Researcher: An aspartate juts from an alanine-rich helix in the middle of this site. The target is a bacterial DUF3253 domain-containing protein, possibly just one domain of it, and the binder is a nanobody.

Target sequence: MTALKPTDAQLRDALLAKAAARRPGTTFCPSEVARDLAADWRPLMEPLRHAARELARDGRLRVTQKGGPLDAEVPWQGPIRLSLA

Starting nanobody: EVQLVESGGGLVQPGGSLRLSCAASGFSISIAFMSWVRQAPGKGLEWIGRISLSGTLDYNPSLKSLVTISRDNSKNTLYLQMNSLRAEDTATYYCAKDRPTFIAGGFIYYMDYWGQGTTVTVSS

The predicted pose of the binder on its target:
Amino acid sequence: MTALKPTDAQLRDALLAKAAARRPGTTFCPSEVARDLAADWRPLMEPLRHAARELARDGRLRVTQKGGPLDAEVPWQGPIRLSLA
Amino acid sequence: EVQLVESGGGLVQPGGSLRLSCAASGFSISIAFMSWVRQAPGKGLEWIGRISLSGTLDYNPSLKSLVTISRDNSKNTLYLQMNSLRAEDTATYYCAKDRPTFIAGGFIYYMDYWGQGTTVTVSS
């Protein structure tokens, strides 16, 4: 059996912890957090993107793509960058 | 520098209630994992509970019915509400700033910074 899957709450906390640890004005991608949580990290990417959207709706994370802000209410296509709001 | 200062301890009668405060400085509690811990005289440390960055609460199962943890981010203050207090709840109560470590299967927590404690005495 694979390792126990992180809960949605753990994913949100992992994203916030990563964001809080970075210097202001810097960004990270969700894969950095996925790799912190599991060796087989790729299955965590969709859950982490979902958690990032929830946190963006709550005003806790800022989401950008190619340097520009992304609206939490629209579909996100392709790589995103995260930072503390 | 990180500082934690507990207050609100004192003498309370059995069955009474008390709210403890933990004023934090040097960091924002809204981006920290925070715990309450207690130590009864002559005993070891007993973890009470934790609040996460996202506000998720986790309690020691044996204490869950007696305590409620909350925070006020605008005051940078953590709270512990205690009800139906008994003589065995006499202890020094500490707040702590946790550091999560990510491992396979979840998180392990290490309490990096502690306050000086506030003493609660439950006695007739």
């Amino acid at each position: 059996m694979t390792a126990l899957k992180p809960t949605d709450a753990q994913l949100r906390d992992a994203l916030l912890a990563k964001a809080a640890a970075r210097r202001p004005g810097t960004t990270f991608c969700p894969s950095e957090v996925a790799r912190d949580l599991a060796a087989d990290w790729r299955p965590l990417m969709e859950p982490l993107r979902h958690a990032a959207r929830e946190l963006a709706r709550d005003g806790r994370l800022r989401v950008t793509q190619k340097g520009g802000p992304l609206d939490a209410e629209v579909p996100w296509q392709g790589p995103i960058r995260l930072s503390l709001a | 520098e990180v500082q934690l200062v507990e207050s609100g301890g004192g003498l309370v009668q059995p069955g009474g209630s008390l709210r403890l405060s933990c004023a934090a400085s040097g960091f924002s509690i809204s981006i920290a994992f925070m715990s309450w811990v207690r130590q009864a005289p002559g005993k070891g440390l007993e973890w009470i509970g934790r609040i996460s960055l996202s506000g998720t609460l986790d309690y020691n199962p044996s204490l869950k019915s007696l305590v409620t943890i909350s925070r006020d981010n605008s005051k940078n203050t953590l709270y512990l509400q205690m009800n139906s207090l008994r003589a065995e709840d006499t202890a020094t109560y500490y707040c702590a700033k946790d550091r999560p470590t990510f491992i396979a299967g979840g998180f392990i927590y290490y309490m990096d910074y502690w306050g000086q404690g506030t003493t609660v005495t439950v006695s007739s």

How do they meet?

Modeller: The structures and binding outcomes here are all computed, not measured. Numbering runs sequentially along each chain, with no antibody scheme. That aspartate is the target's Asp13. The binder's CDR2 loop hydrogen-bonds to it through Ser52, Leu53 and Ser54, while Phe33 of CDR1 rests against it. CDR1 also reaches target Ala20, Arg60 and Leu84. In CDR3, Phe102 lies against target Ala14, Asp36 and Leu37, and Phe107 sits on the helix.

Researcher: Binder Ser54 hydrogen-bonds to target Asp13 through both backbone and side chain. Is S54W an upgrade?

Modeller: No, a predicted downgrade from the starting design. The variant has no reliable bound pose. Tryptophan removes the hydroxyl and probably crowds a spot where the loop runs close to the helix.

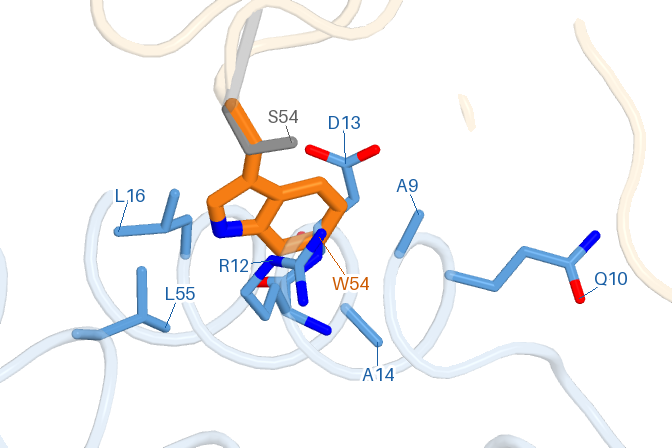
S54W laid onto the earlier pose near target Arg12, Asp13 and Leu16, with the old side chain gray, the new one orange and target residues blue. The close-ups each come from a single predicted structure, whose polar contacts are dashed; the text goes by what most predictions agree on, which may be fewer bonds.

Researcher: Binder Phe107 lies against target Gln10 and Ala14. What happens to binding with F107L?

Modeller: Predicted binding decreases, and leucine's contacts can't be assigned with confidence. It is still hydrophobic, so the loss suggests that this stretch of helix suits a broad, flat ring better than a smaller, branched side chain.

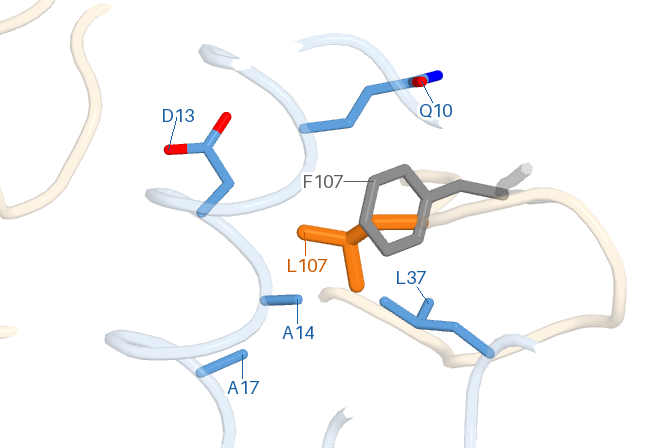
F107L with target Gln10, Asp13, Ala14, Ala17 and Leu37.

Researcher: S54H replaces the binder serine bonded to target Asp13 with a polar ring. Is that a stronger binder than the running best, or a weaker one?

Modeller: A weaker one, by prediction, with no dependable pose. Histidine can donate hydrogen bonds, but it probably can't put a donor where serine's short side chain does.

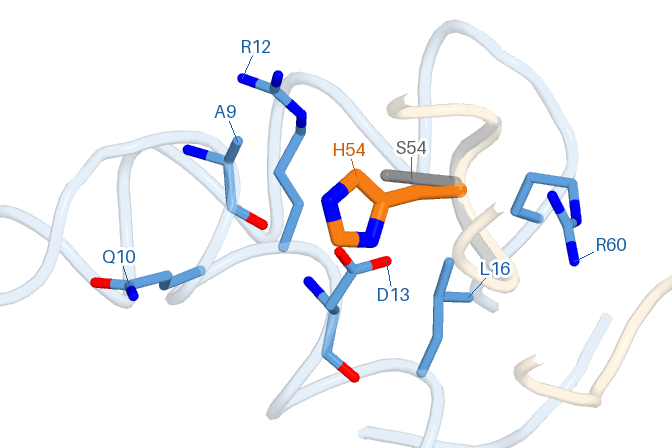
S54H overlaid on the earlier pose, beside target Arg12, Asp13 and Arg60.

Researcher: Any binding benefit from S54F, which trades that same hydroxyl at target Asp13 for a nonpolar ring?

Modeller: None. It's a predicted liability, and the binder's placement is again uncertain. Tryptophan, histidine and phenylalanine all add bulk and remove the hydroxyl, so these variants can't separate the two likely costs.

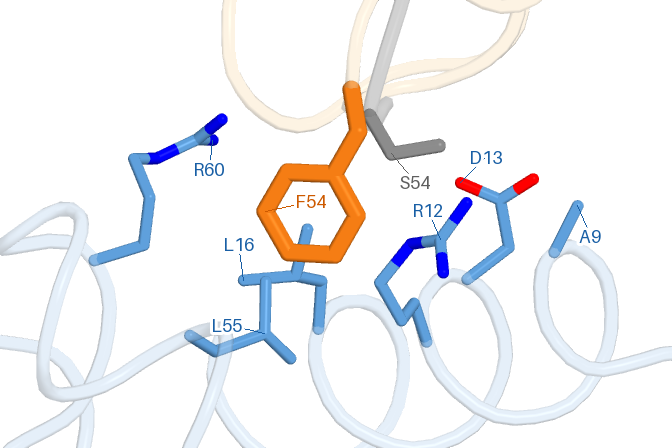
S54F laid onto the earlier pose, near target Arg12, Asp13 and Leu16.

Researcher: Gly106 in the binder's CDR3 has no consistent contact with the target. Would G106Y bind any differently from the running best?

Modeller: Yes, more weakly in the prediction. There is no trustworthy pose, so contacts don't explain it. Glycine allows backbone angles that other residues resist, and the loop may need that freedom to position its neighbour, Phe107.

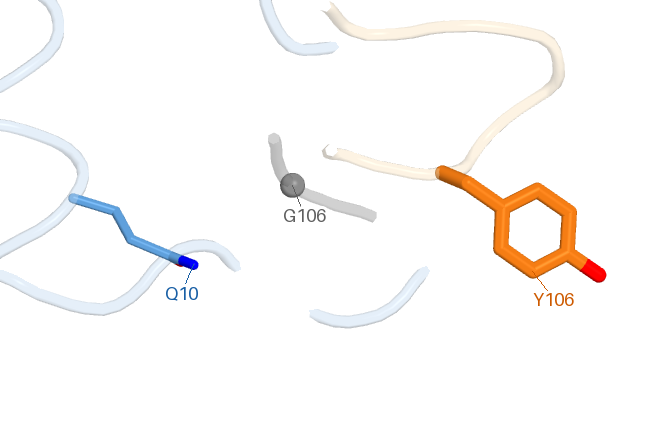
G106Y overlaid on the earlier pose, with target Gln10.

Researcher: Next door, binder Gly105 only grazes target Leu4. Does G105M represent an improvement?

Modeller: No, predicted binding is neither better nor worse. Methionine also just brushes Leu4, so there seems to be room for a side chain but little for it to grip. The starting design remains the running best.

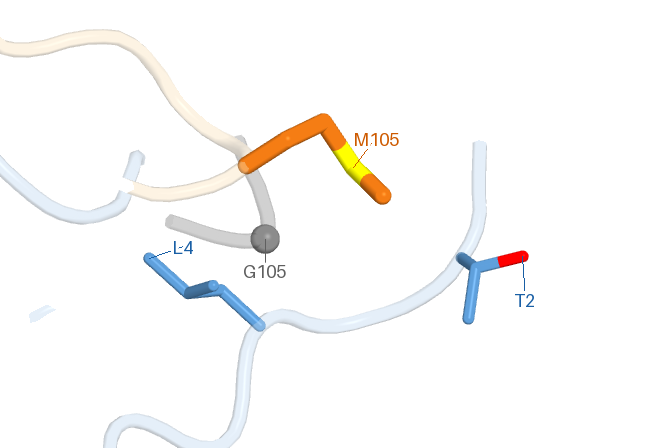
G105M near target Thr2 and Leu4.

Researcher: In CDR1, binder Ile31 sits against Ala20 on the target's helix and Leu84 on a strand. Is I31N an upgrade?

Modeller: Yes, a predicted upgrade, and it is carried forward. Asparagine touches the same residues, so the contacts give no clear reason. A polar amide may be more comfortable than isoleucine this close to the target's charged Arg60.

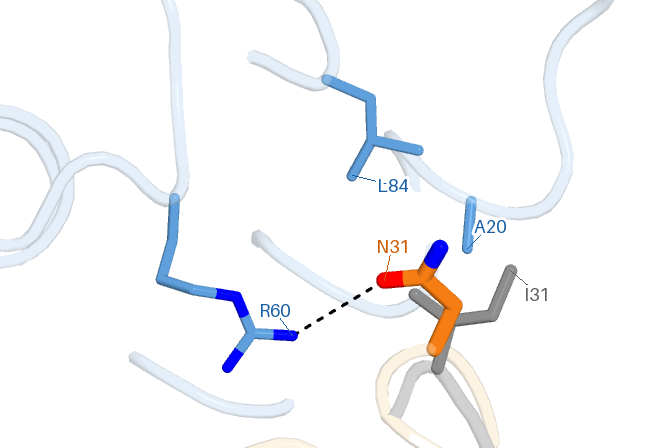
I31N with target Ala20, Arg60 and Leu84.

Researcher: In that new running best, binder Phe107 covers target Gln10, Asp13 and Ala14. What happens to binding with F107H?

Modeller: Computed binding decreases sharply, and no convincing pose emerges. Histidine keeps a flat ring but is smaller and more polar. Taken with the leucine variant, this suggests that both the shape and the hydrophobicity of phenylalanine matter.

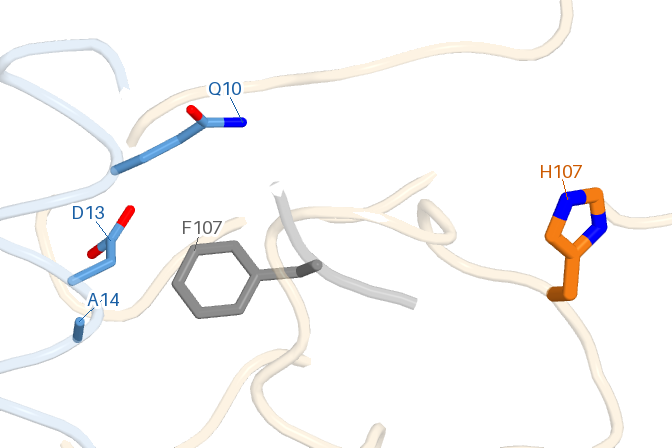
F107H laid onto the earlier pose, with target Gln10, Asp13 and Ala14.

Researcher: Ser30 in the binder's CDR1 has a backbone hydrogen bond with Arg60, in a target loop. Which better describes S30D, stronger or weaker than the running best?

Modeller: Stronger, as modelled. Aspartate keeps the backbone bond, settles against Arg60 and forms a salt bridge with it. The gain plausibly comes from the side chain now engaging the arginine too. S30D joins I31N in the running best.

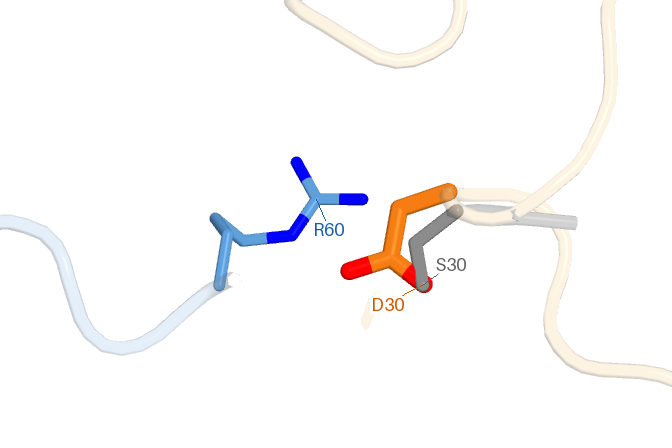
S30D beside target Arg60.

Researcher: Binder Tyr110, in CDR3, makes no lasting contact with the target. Any binding benefit from Y110R?

Modeller: No predicted benefit, and no harm. Arginine doesn't engage the target either, which may be why such a different side chain is tolerated. Tyrosine stays.

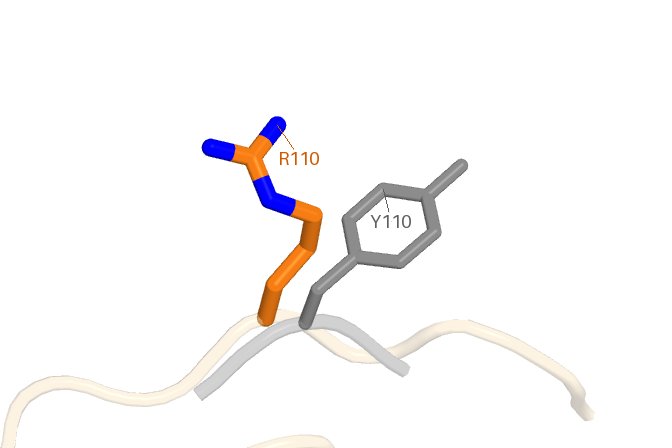
Y110R, with no target residue close enough to be drawn.

Researcher: Leu53 in the binder's CDR2 leans on target Leu16 and has backbone hydrogen bonds with target Asp13 and Arg60. Would L53I bind any differently?

Modeller: Yes, it is expected to bind more weakly. Isoleucine touches target Leu16 and Ala17, but the backbone bonds are gone, as is the salt bridge from binder Asp30 to Arg60. Isoleucine branches right beside the backbone, which may nudge the loop and disturb the polar contacts around it.

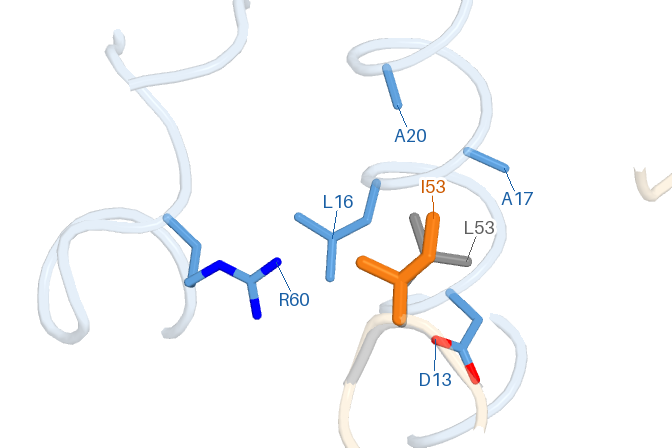
L53I among target Asp13, Leu16, Ala17, Ala20 and Arg60.

Researcher: Binder Asp30 holds target Arg60 through a backbone bond, packing and a salt bridge. Does D30E represent an improvement?

Modeller: No, modelled binding is about the same. Glutamate retains the backbone bond and salt bridge but loses the packing, so the arginine seems to accommodate either length of acid. Asp30 stays.

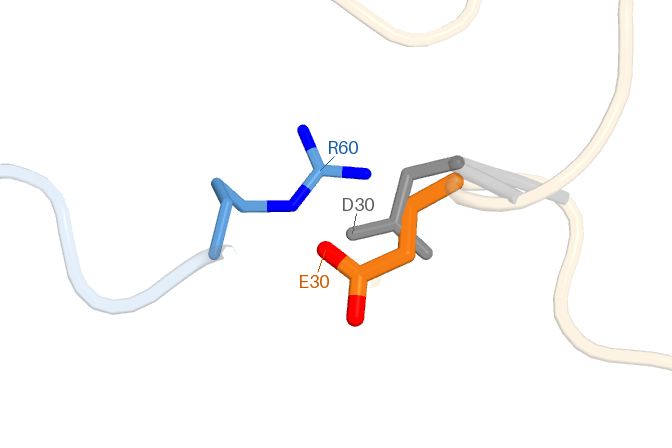
D30E beside target Arg60.

Researcher: Ser52 in the binder's CDR2 hydrogen-bonds to target Asp13. Is S52R an upgrade?

Modeller: No, a large predicted downgrade, with no reliable pose. Arginine complements aspartate in charge, but it is probably much too long for the space that serine occupies.

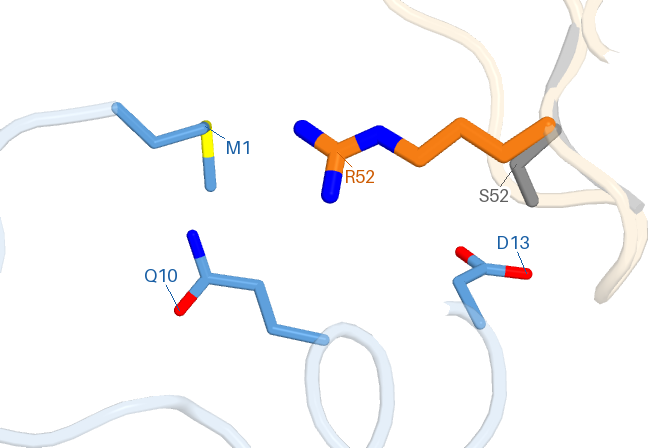
S52R overlaid on the earlier pose, with target Met1, Gln10 and Asp13.

Researcher: Binder Tyr109, in CDR3, has no persistent contact with the target. What happens to binding with Y109F?

Modeller: Predicted binding increases, and Y109F is carried forward with S30D and I31N. Phenylalanine has no persistent contact either, so the interface doesn't account for the gain. Removing the hydroxyl might alter how CDR3 sits against the rest of the nanobody.

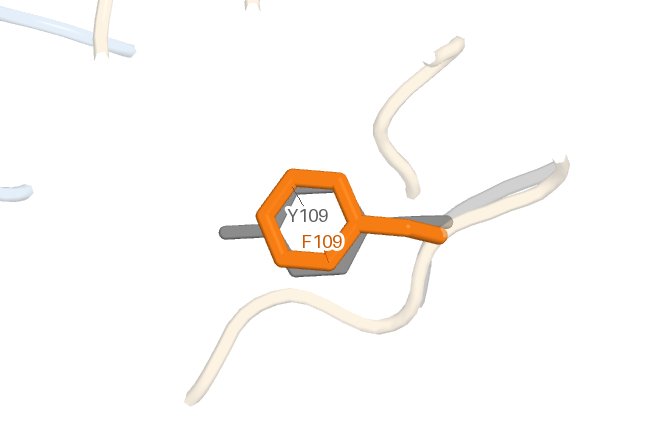
Y109F, with no target residue near enough to show.

Researcher: S52P puts proline in place of the binder's Ser52, which bonds to target Asp13. Is that a stronger binder than the running best, or a weaker one?

Modeller: A far weaker one in the prediction, and its pose is uncertain. Proline has no hydroxyl and constrains the backbone. Since a compact residue fares badly here just as a long one does, losing the bond to Asp13 may be the shared cause.

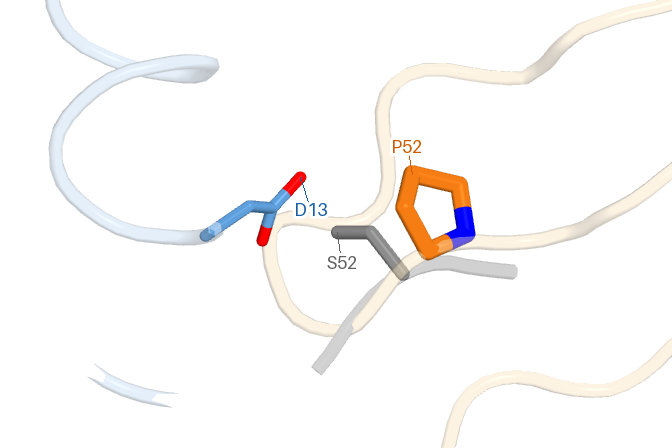
S52P beside target Asp13.

Researcher: Any binding benefit from D30Q, which removes the binder's charge from the salt bridge with target Arg60?

Modeller: No benefit and no harm are predicted. Glutamine keeps the backbone bond and still rests against Arg60, without a salt bridge. That tempers a pure charge explanation for S30D, because a polar side chain that engages the arginine by either packing or charge appears to be enough. The running best keeps aspartate.

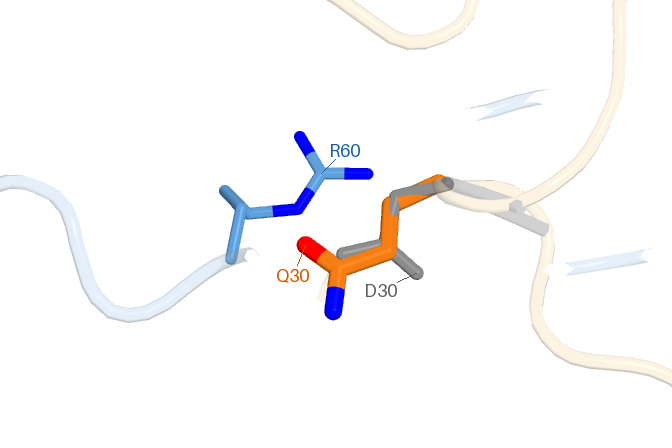
D30Q beside target Arg60.

Researcher: With Y109F in place, binder Ser52 still hydrogen-bonds to target Asp13. Would S52R on this background bind any differently from the running best?

Modeller: Yes, far more weakly, as computed. The nanobody takes a different pose, in which Arg52 lies against target Asp36 and hydrogen-bonds to its backbone. The likely reading is that arginine doesn't fit at Asp13, and its new contacts are a poor substitute.

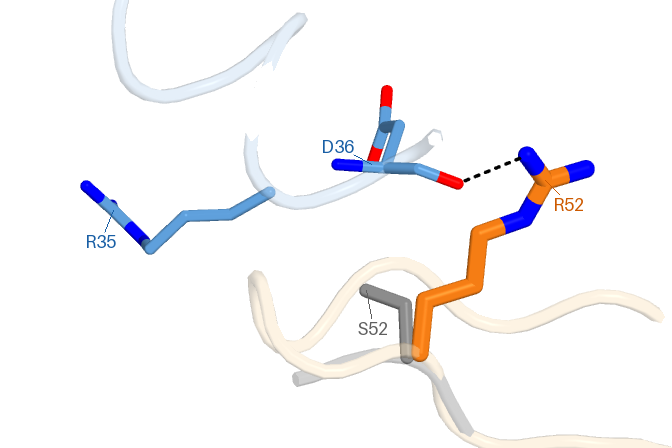
S52R with the old binder laid onto the new pose, near target Arg35 and Asp36.

Researcher: Which design comes out best overall?

Modeller: The one carrying S30D, I31N and Y109F. Its predicted binding is far better than the starting design's, with moderate confidence in the modelled interface.

Final sequence: EVQLVESGGGLVQPGGSLRLSCAASGFSIDNAFMSWVRQAPGKGLEWIGRISLSGTLDYNPSLKSLVTISRDNSKNTLYLQMNSLRAEDTATYYCAKDRPTFIAGGFIFYMDYWGQGTTVTVSS

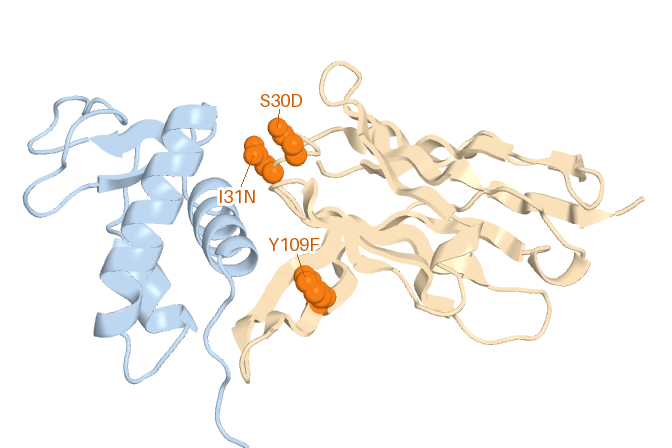
The whole final complex, with the target pale blue, the binder pale orange and the side chains from S30D, I31N and Y109F as orange spheres.

Researcher: So what does this target want from a binder?

Modeller: The predictions favor small hydroxyl side chains around target Asp13, supplied by binder Ser52 and Ser54, with Phe33 alongside. Between the serines, leucine is preferred to isoleucine at position 53, where it touches target Leu16 and Ala17 while preserving backbone bonds with Asp13 and Arg60.

Near target Arg60, they favor polar residues in CDR1. Aspartate beats serine at binder position 30, and glutamate or glutamine does about as well as aspartate. Asparagine beats isoleucine at 31, and in the final complex it hydrogen-bonds to Arg60 as well as touching target Ala20 and Leu84.

In CDR3, they favor a hydrophobic aromatic ring at 107, over target Gln10, Asp13 and Ala14, and phenylalanine over tyrosine at 109, for reasons that remain unclear. Binder Phe102 ends up against target Pro6, Gln10 and Leu37, though no variant tests it, and binder Gly105 has a backbone bond with Gln10.

The binder changes to avoid, on these predictions, are rings at 54, isoleucine at 53, tyrosine at 106 and leucine at 107, and above all arginine or proline at 52 and histidine at 107.